# Designing a minibinder against an LmrA/YxaF-like regulator

The target was the transcriptional regulator LmrA/YxaF-like C-terminal domain-containing protein from Calditerricola satsumensis.

Target sequence: MLKPPHVSLQECSKHELGLAVVDHLVQLWKHELIENILQSNLDPKTKLNRMLEWVIEYHRKTEGKRGCPFGNLALEMSEHDEAFRAKINELFKTWVDHLTPVLKELMHQEKFEQELCPEKWAQALVSTIEGGILLMKNHLDLQVLQNVIDVIRIQLRLVNPRDK

Starting binder sequence: MDEEDEYDEILKKQLVDIIEYLDEIRDEDGDPFNPGITPEDIEEIFDSDEETAEKFLEEFKKNQ

Predicted complex (target, then binder):
């Protein structure tokens, strides 16, 4: 006995439009974060500072109310739609993959523990940023994200003692 | 509300939020990154039949 198809055929154009809109946003994200920051010729501390500034500025423009569109889609769509799950999975994998060499270079320059895995650290860093955004959205307060970013900057040794 | 209606509402809300954001950001020339579709278009598409949605999709693809 065949299981009846879901309503997928009836909704193909809405689903395809949704994927296309998300693809458009993904391309903008790749341009601004991956190409212009993480793949630049800047030193790793400058790259990481610019990434963190880019993140906070993104959410300042939305007054801390919208959250990360990719994080929102991951939480809302992953159990319901394999195409959206895979697309967002690829985005976060791309972020981790381009962060990894930046963190590896930082670890060498700042003499972090050699046993620290830069790939796992990159994943933890992305997760910490997304968690900070979740808390910001829940609190309706951009300062929550700023507090998380301040801690990240300390952990990565991005704080300049002379500025304090 | 059945599972399909709940899914459509979740997707619609996410797309509206994305499109509103794309209206707010600007490229180097001062033009918005929005691909020429409005939040109202998204609402209309989700209230319409497949043929109407296909027309919007084709228009969106042309504007890429």
């Amino acid at each position: 006995m065949l299981k009846p198809p879901h309503v997928s055929l009836q909704e193909c154009s809405k689903h395809e439009l949704g994927l296309a809109v998300v693809d458009h946003l993904v391309q903008l994200w790749k341009h601004e974060l991956i190409e212009n920051i993480l793949q630049s010729n800047l030193d790793p501390k400058t790259k990481l500072n610019r990434m963190l500034e880019w993140v906070i500025e993104y959410h300042r423009k939305t007054e801390g109310k919208r959250g990360c569109p990719f994080g929102n889609l991951a939480l809302e769509m992953s159990e319901h739609d394999e195409a959206f799950r895979a697309k967002i999975n690829e985005l976060f994998k791309t972020w981790v993959d381009h962060l990894t060499p930046v963190l590896k270079e930082l670890m060498h320059q700042e003499k972090f523990e050699q046993e620290l895995c830069p790939e796992k650290w990159a994943q933890a860093l992305v997760s910490t940023i997304e968690g900070g955004i979740l808390l910001m959205k829940n609190h309706l307060d951009l300062q929550v994200l700023q507090n998380v970013i301040d801690v990240i900057r300390i952990q990565l040794r991005l704080v300049n003692p002379r500025d304090k | 509300m059945d599972e399909e209606d709940e899914y459509d509402e979740i997707l619609k809300k996410q797309l509206v939020d994305i499109i509103e954001y794309l209206d707010e950001i600007r490229d180097e020339d001062g033009d918005p990154f929005n691909p020429g579709i409005t939040p109202e278009d998204i609402e209309e598409i989700f209230d319409s039949d497949e043929e109407t949605a296909e027309k919007f999709l084709e228009e969106f693809k042309k504007n890429q």

Nothing was measured in a laboratory; all structures and effects on binding were computed predictions.

## 1. Variant Y21Q

Binder Tyr21, in helix 1, lay against target Leu25, Tyr58 and Thr62. The Y21Q variant's predicted affinity rose above that of the starting binder, making it the working design.

Gln21 hydrogen-bonded to target Tyr58 and the Gly67 backbone while resting against Arg66 and Pro69. Binder Asp17 also gained a salt bridge to target Arg66. A slender amide probably satisfied this site's polar groups better than a bulky ring.

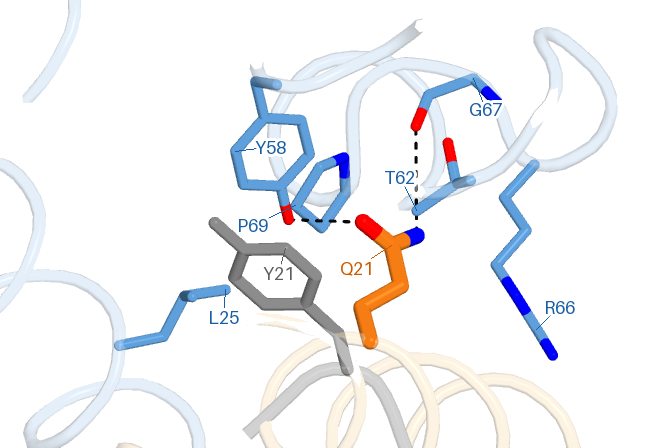
Y21Q, with the old side chain in gray, the new one in orange, and target residues including Tyr58, Arg66 and Gly67 in blue. These views use one predicted model apiece and draw its polar contacts as dashes; the text goes by what most predictions agree on, which may be fewer bonds.

## 2. Variant E54R

Binder Glu54, in helix 3, only grazed target Ser13. Per the model, E54R probably left recognition of the target intact, and it was not adopted. Arg54 was equally peripheral, which may explain why reversing the charge mattered so little.

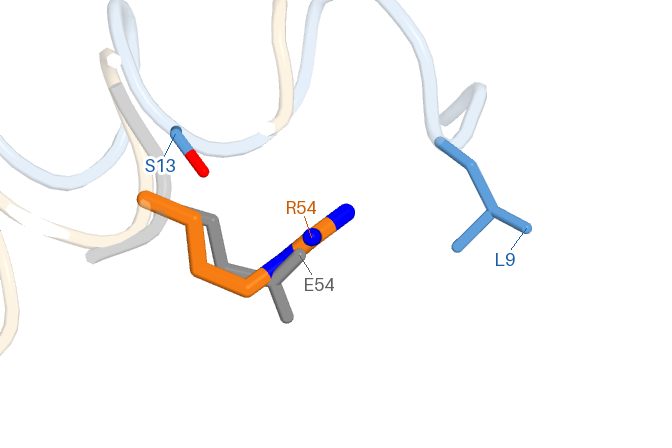
E54R beside target Leu9 and Ser13.

## 3. Variant L15Y/Q21F/I45Y

Binder Leu15 sat against target Gly18 and Val21, binder Gln21 bonded to target Tyr58 and Gly67, and binder Ile45, in helix 2, covered target Leu17. The computed outcome of L15Y/Q21F/I45Y was a greatly destabilized complex, and the working design stood.

The variant could not be placed reliably, so its contacts were unknown. Phenylalanine could not have made glutamine's side-chain hydrogen bonds, and the new rings may have crowded the interface, but no single replacement could be blamed.

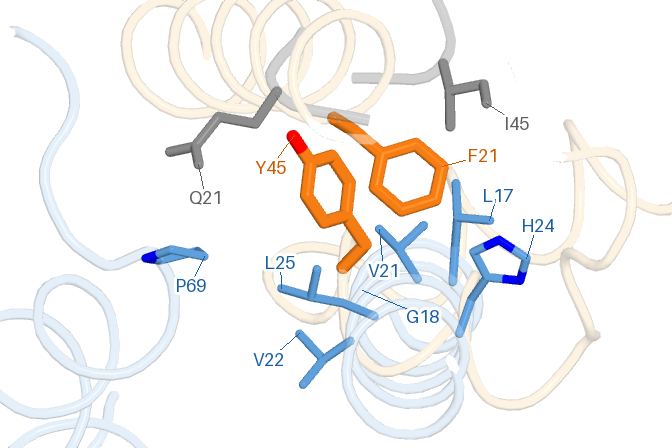
Q21F and I45Y laid onto the working design's pose, with target residues including Leu17, Val21, Leu25 and Pro69.

## 4. Variant D8N/I25N

Binder Asp8, in helix 1, brushed target Lys14, while binder Ile25, in the following loop, leaned on target Tyr58. For D8N/I25N, the predicted strength of binding grew, and both replacements entered the working design.

Asn8 hardly reached target Glu11, whereas Asn25 touched target Tyr58 and Lys61. The backbone of binder Ser48 gained a hydrogen bond to target Lys14, though binder Leu22 left target Leu25. A polar residue may have suited the loop better, but the replacements were not tested separately.

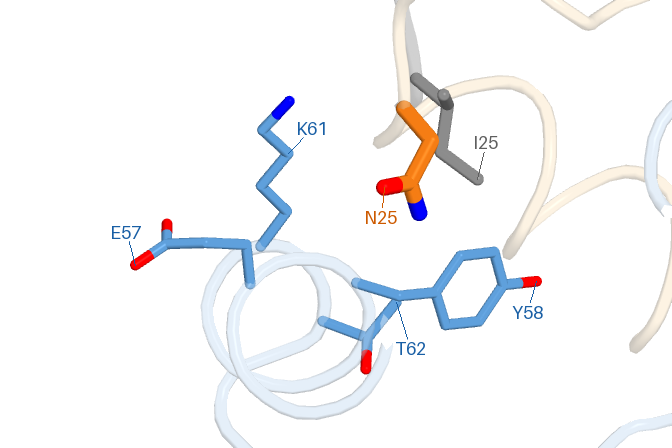
I25N among target Glu57, Tyr58, Lys61 and Thr62.

## 5. Variant E50F/Q64N

Binder Glu50, in helix 3, touched target Gln10 and hydrogen-bonded to both the side chain and backbone of target Ser13. The binder's terminal Gln64 skimmed target His24. The E50F/Q64N variant's predicted affinity sank below that of the working design, and it was dropped.

Phe50 lay against target Leu9 and Gln10, Asn64 bonded to target His24, and binder Glu54 picked up a hydrogen bond to target Ser13. These gains apparently did not repay the loss of the bonds made by binder Glu50 and Ser48.

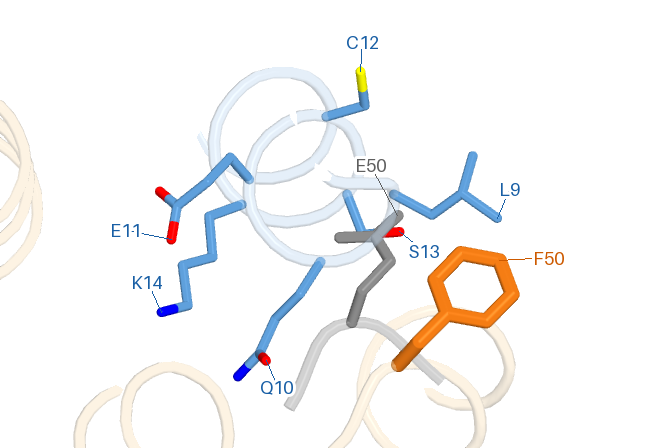
E50F alongside target Leu9, Gln10 and Ser13.

## 6. Variant E4K/E28S/F33M

Binder Glu4, in helix 1, hydrogen-bonded to target Ser8. In the binder's loop, Glu28 formed a salt bridge with target Arg50, and Phe33 touched target Leu28 and Glu32 while its backbone bonded to target His24. Per the model, E4K/E28S/F33M probably enhanced recognition of the target, and it became the working design.

Lys4 rested on target Val7, Ser28 hydrogen-bonded to target Glu32 and Asn36, and Met33 retained target His24 and Leu28. Binder Leu22 also reached target Leu28, and binder Asn25 bonded to the backbone of target Tyr58. The loop seemed better seated, although the credit belonged to the set as a whole.

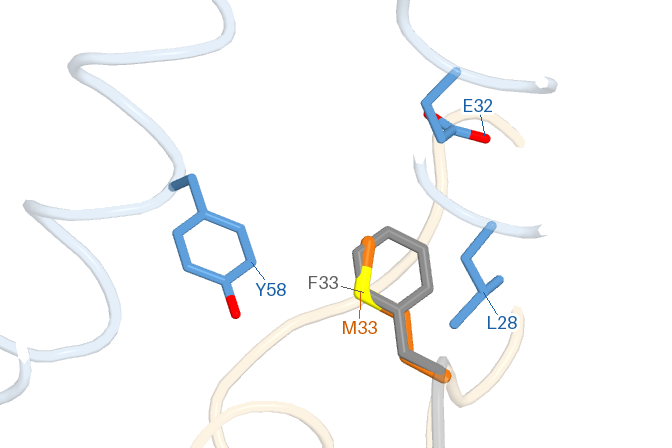
F33M near target Leu28, Glu32 and Tyr58.

## 7. Variant N25W/D27H

In the binder's loop, Asn25 touched target Tyr58 and Lys61 and bonded to the Tyr58 backbone, while Asp27 sat near the like charge of target Glu32. The modelled outcome of N25W/D27H was a severe loss of complex stability, so neither replacement was kept.

No dependable bound structure emerged. Tryptophan may have been too large for the asparagine's site, outweighing any relief of charge repulsion, though histidine could also have contributed.

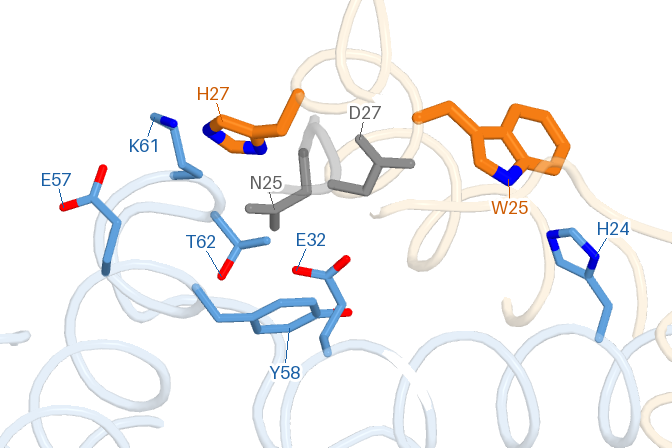
N25W/D27H laid onto the working design's pose, with target residues including Glu32, Tyr58 and Lys61.

## 8. Variant N8L/D27R/E50G

Binder Asn8 grazed target Glu11, binder Asp27 neighbored target Glu32, and binder Glu50 hydrogen-bonded to target Ser13. For N8L/D27R/E50G, the expected strength of binding shrank, and the variant was set aside.

Leu8 stayed marginal, Arg27 lay against target Leu28, and Gly50 made no hydrogen bonds to target Ser13. Binder Ile37 and Leu57 lost touch with target Leu17 and Ser13, respectively. As in variant 5, removing Glu50 was a plausible cause, and glycine may also have loosened helix 3.

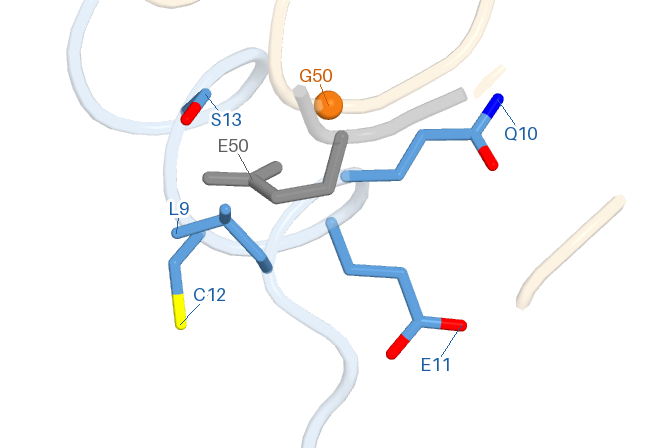
E50G beside target Gln10 and Ser13.

## 9. Variant E24A

Binder Glu24, at the end of helix 1, touched target Thr62 and formed a salt bridge with target Arg66. The E24A variant's predicted affinity stayed about level with that of the working design, which was retained.

Ala24 touched only target Lys61. The salt bridge was perhaps dispensable because binder Asp17 and Glu20 already paired with the same arginine.

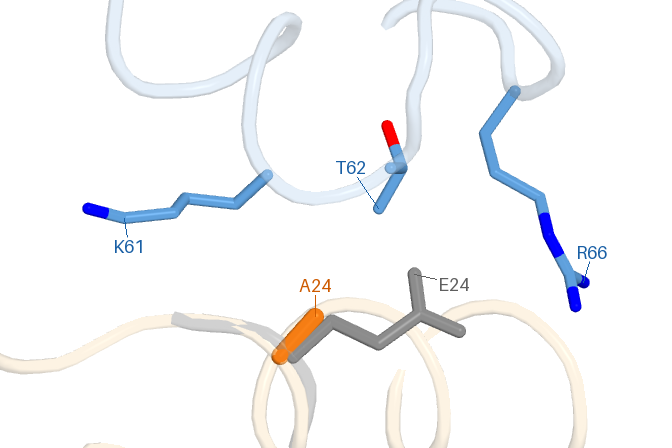
E24A with target Lys61, Thr62 and Arg66.

## 10. Variant Q14Y/I37L/E50W

Binder Gln14, in helix 1, lay against target Leu73 and Glu76. The binder's loop residue Ile37 touched target Leu17, and its Glu50 bonded to target Ser13. Per the model, Q14Y/I37L/E50W greatly impaired recognition, and it was discarded.

Tyr14 added contact with target Asn72 and a hydrogen bond to Glu76, but Leu37 merely brushed target Val21, and Trp50 exchanged target Ser13 for Leu9. Binder Leu11 and Ile18 lost target Met77 and Leu73, respectively. Disturbed helix 1 packing and the missing Glu50 bonds could both have contributed.

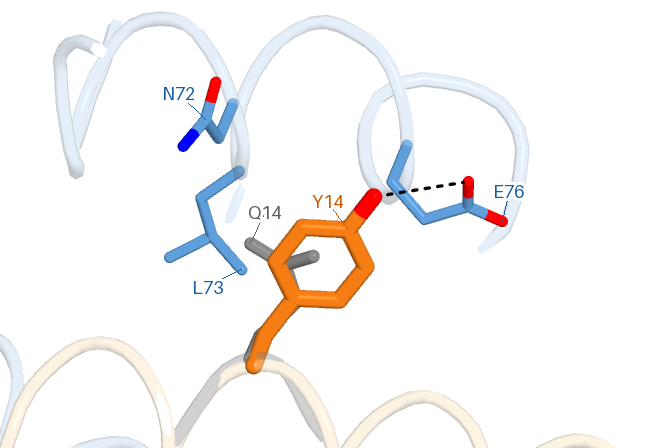
Q14Y facing target Asn72, Leu73 and Glu76.

## 11. Variant F46M

Binder Phe46, in helix 2, rested on target Lys14 and hydrogen-bonded to it through the binder backbone. The computed outcome of F46M was an essentially unchanged complex, and Phe46 stayed.

Met46 kept both interactions, although binder Ile37 lost target Leu17. The ring seemed unnecessary, since methionine offered the same backbone and another nonpolar surface.

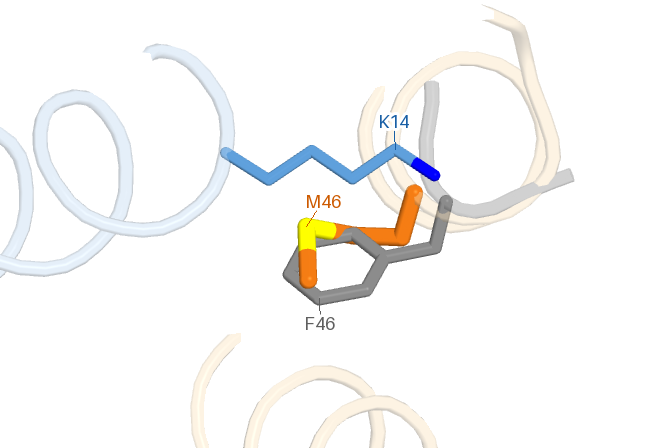
F46M next to target Lys14.

## 12. Variant I18L/N34K

Binder Ile18, in helix 1, nestled against target Leu25 and Leu73, while the binder's loop residue Asn34 skimmed target His24. For I18L/N34K, the predicted strength of binding shrank sharply, and the working design stood.

Leu18 kept target Leu25 but traded Leu73 for Val21 and Pro69, and Lys34 found no lasting partner. Binder Gln21 lost target Thr62 and its bond to Gly67. Moving a side-chain branch may have shifted the helix's fit, though an effect of Lys34 could not be excluded.

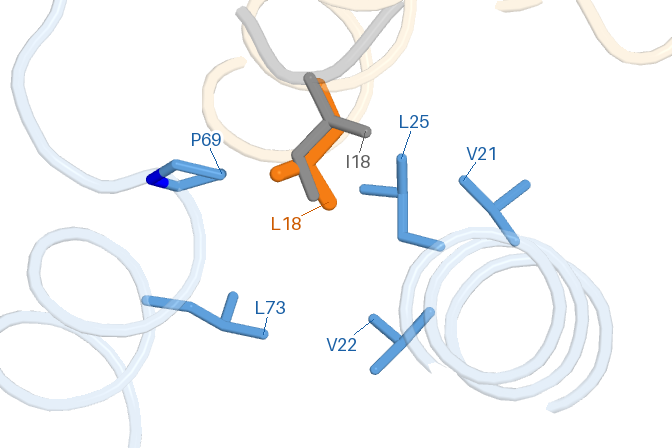
I18L among target Val21, Leu25, Pro69 and Leu73.

## 13. Variant Q14E/E24D/S28Y

Binder Gln14 touched target Leu73 and Glu76, binder Glu24 paired with target Arg66, and binder Ser28 bonded to target Glu32 and Asn36. The Q14E/E24D/S28Y variant's predicted affinity sank far below that of the working design, and it was dropped.

Glu14 brought a negative charge close to target Glu76, Asp24 scarcely reached target Arg66, and Tyr28 had no stable contact. Since E24A had been tolerated, repulsion at position 14 and the lost Ser28 bonds were the likelier causes.

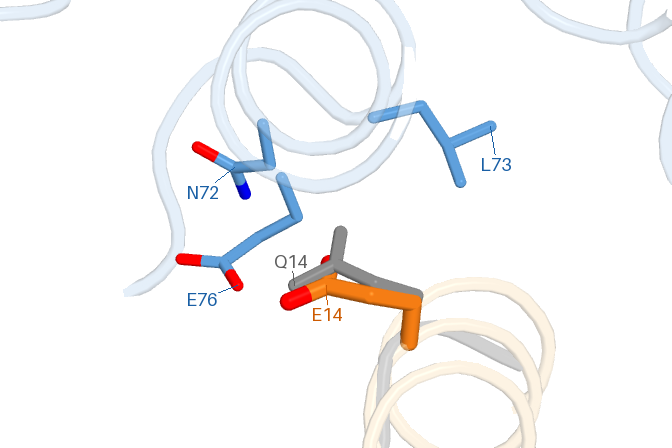
Q14E beside target Asn72, Leu73 and Glu76.

## 14. Variant E20N/Q21H

In binder helix 1, Glu20 formed a salt bridge with target Arg66, and Gln21 bonded to target Tyr58 and Gly67. Per the model, E20N/Q21H probably impaired recognition, so it was not carried forward.

Asn20 still touched target Arg66 but without charge pairing. His21 preserved the hydrogen bonds yet no longer fitted closely against target Tyr58 and Thr62, and binder Asn25 lost its bond to the target backbone. Either the missing charge or the looser fit could have been responsible.

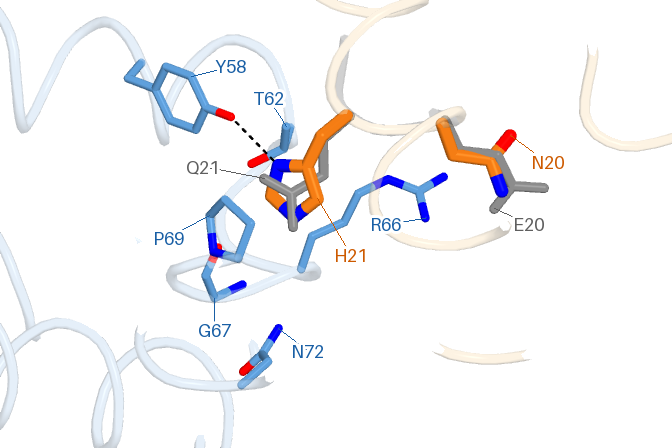
E20N/Q21H with target Tyr58, Thr62, Arg66 and Gly67.

## 15. Variant I10L/L57A

Binder Ile10, in helix 1, lightly touched target Glu76 and Met77, while binder Leu57, in helix 3, covered target Ser13, Glu16 and Leu17. The computed outcome of I10L/L57A was a complex of similar stability, and the working design was retained.

Leu10 settled against target Glu76, Met77 and His80, whereas Ala57 nearly lost contact. A gain may have offset a loss, or both changes may have mattered little.

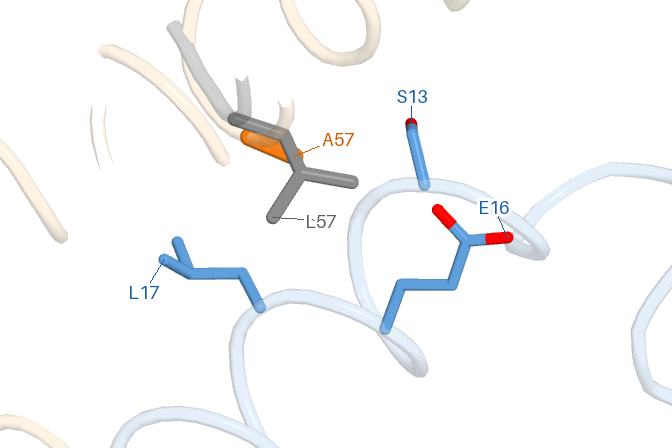
L57A opposite target Ser13, Glu16 and Leu17.

## 16. Variant N8K/M33L

Binder Asn8 grazed target Glu11, and binder Met33 engaged target His24 and Leu28. For N8K/M33L, the predicted strength of binding persisted, and neither replacement was adopted.

Leu33 kept the backbone bond to target His24 and the contact with Leu28, suggesting that another nonpolar side chain could serve. Lys8 approached the like charge of target Lys14, and binder Ser28 and Ile45 lost target Asn36 and Leu17, respectively. The contacts did not explain why this cost so little.

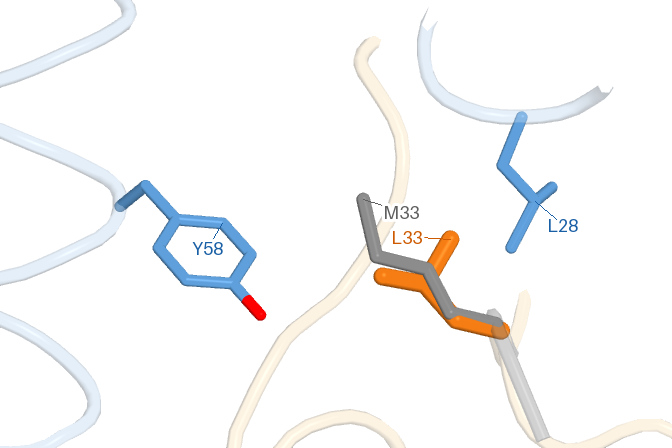
M33L near target Leu28 and Tyr58.

## 17. Variant D47S

Binder Asp47, in helix 2, had no consistent partner on the target. The D47S variant's predicted affinity stayed about level with that of the working design, and Asp47 remained. Ser47 also lay clear of the target, which probably explained the indifference.

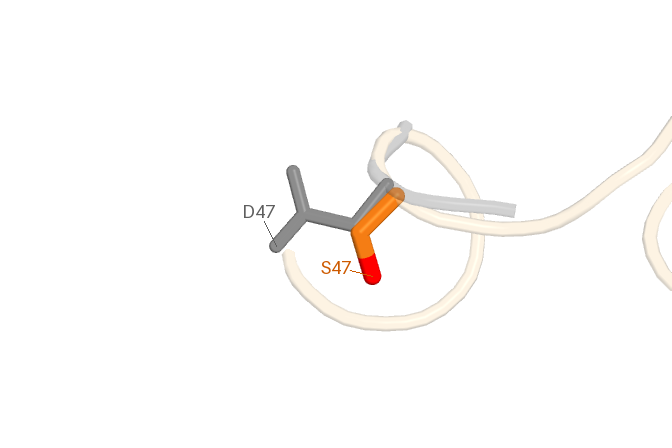
D47S, with no target residue near enough to be drawn.

## The final design and what the target favored

The best design was variant 6, which carried E4K/D8N/Y21Q/I25N/E28S/F33M relative to the start. Its interface was modelled with confidence, and it was predicted to bind far better than the starting binder.

Final sequence: MDEKDEYNEILKKQLVDIIEQLDENRDSDGDPMNPGITPEDIEEIFDSDEETAEKFLEEFKKNQ

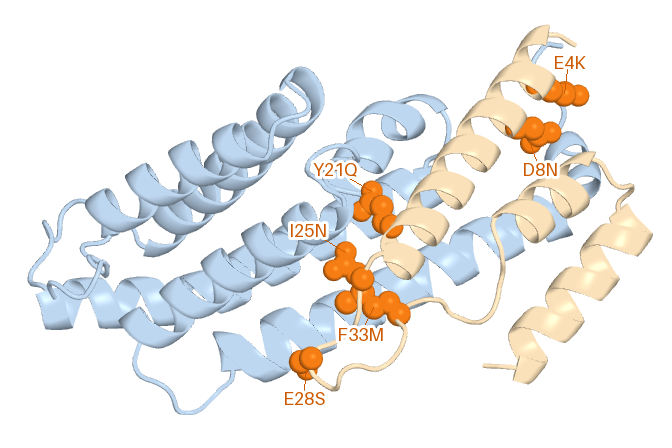
The final complex, with the target in pale blue, the binder in pale orange, and side chains that differ from the start as orange spheres.

The predictions favored a nonpolar face on binder helix 1, with Tyr7, Leu11, Leu15 and Ile18 covering target Val21, Leu25, Leu73, Met77 and Phe84. Binder Ile37, Ile45, Leu57 and Phe60 formed another patch around target Leu17. Several of these residues were never replaced, so their importance was inferred from structure alone.

The clearest preference was for glutamine over tyrosine at binder position 21, where the amide reached target Tyr58 and Gly67. Combined replacements suggested, less directly, that the binder benefited from neutral glutamine at 14, isoleucine at 18, and small polar residues at 25 and 28. They also favored glutamate at 50 for target Ser13 and acidic side chains near target Arg66, although binder Glu24 was dispensable. Binder positions 33 and 46 bonded through their backbones and accepted alternative nonpolar side chains, while 47 and 54 tolerated the changes tried.

The predictions argued against large aromatics at binder positions 14, 21, 25, 28 and 50, and against a negative charge beside target Glu76, though these warnings mostly came from replacements made together. Overall, they favored closely fitted nonpolar patches bordered by polar side chains of the size needed to reach the target's hydrogen-bonding groups.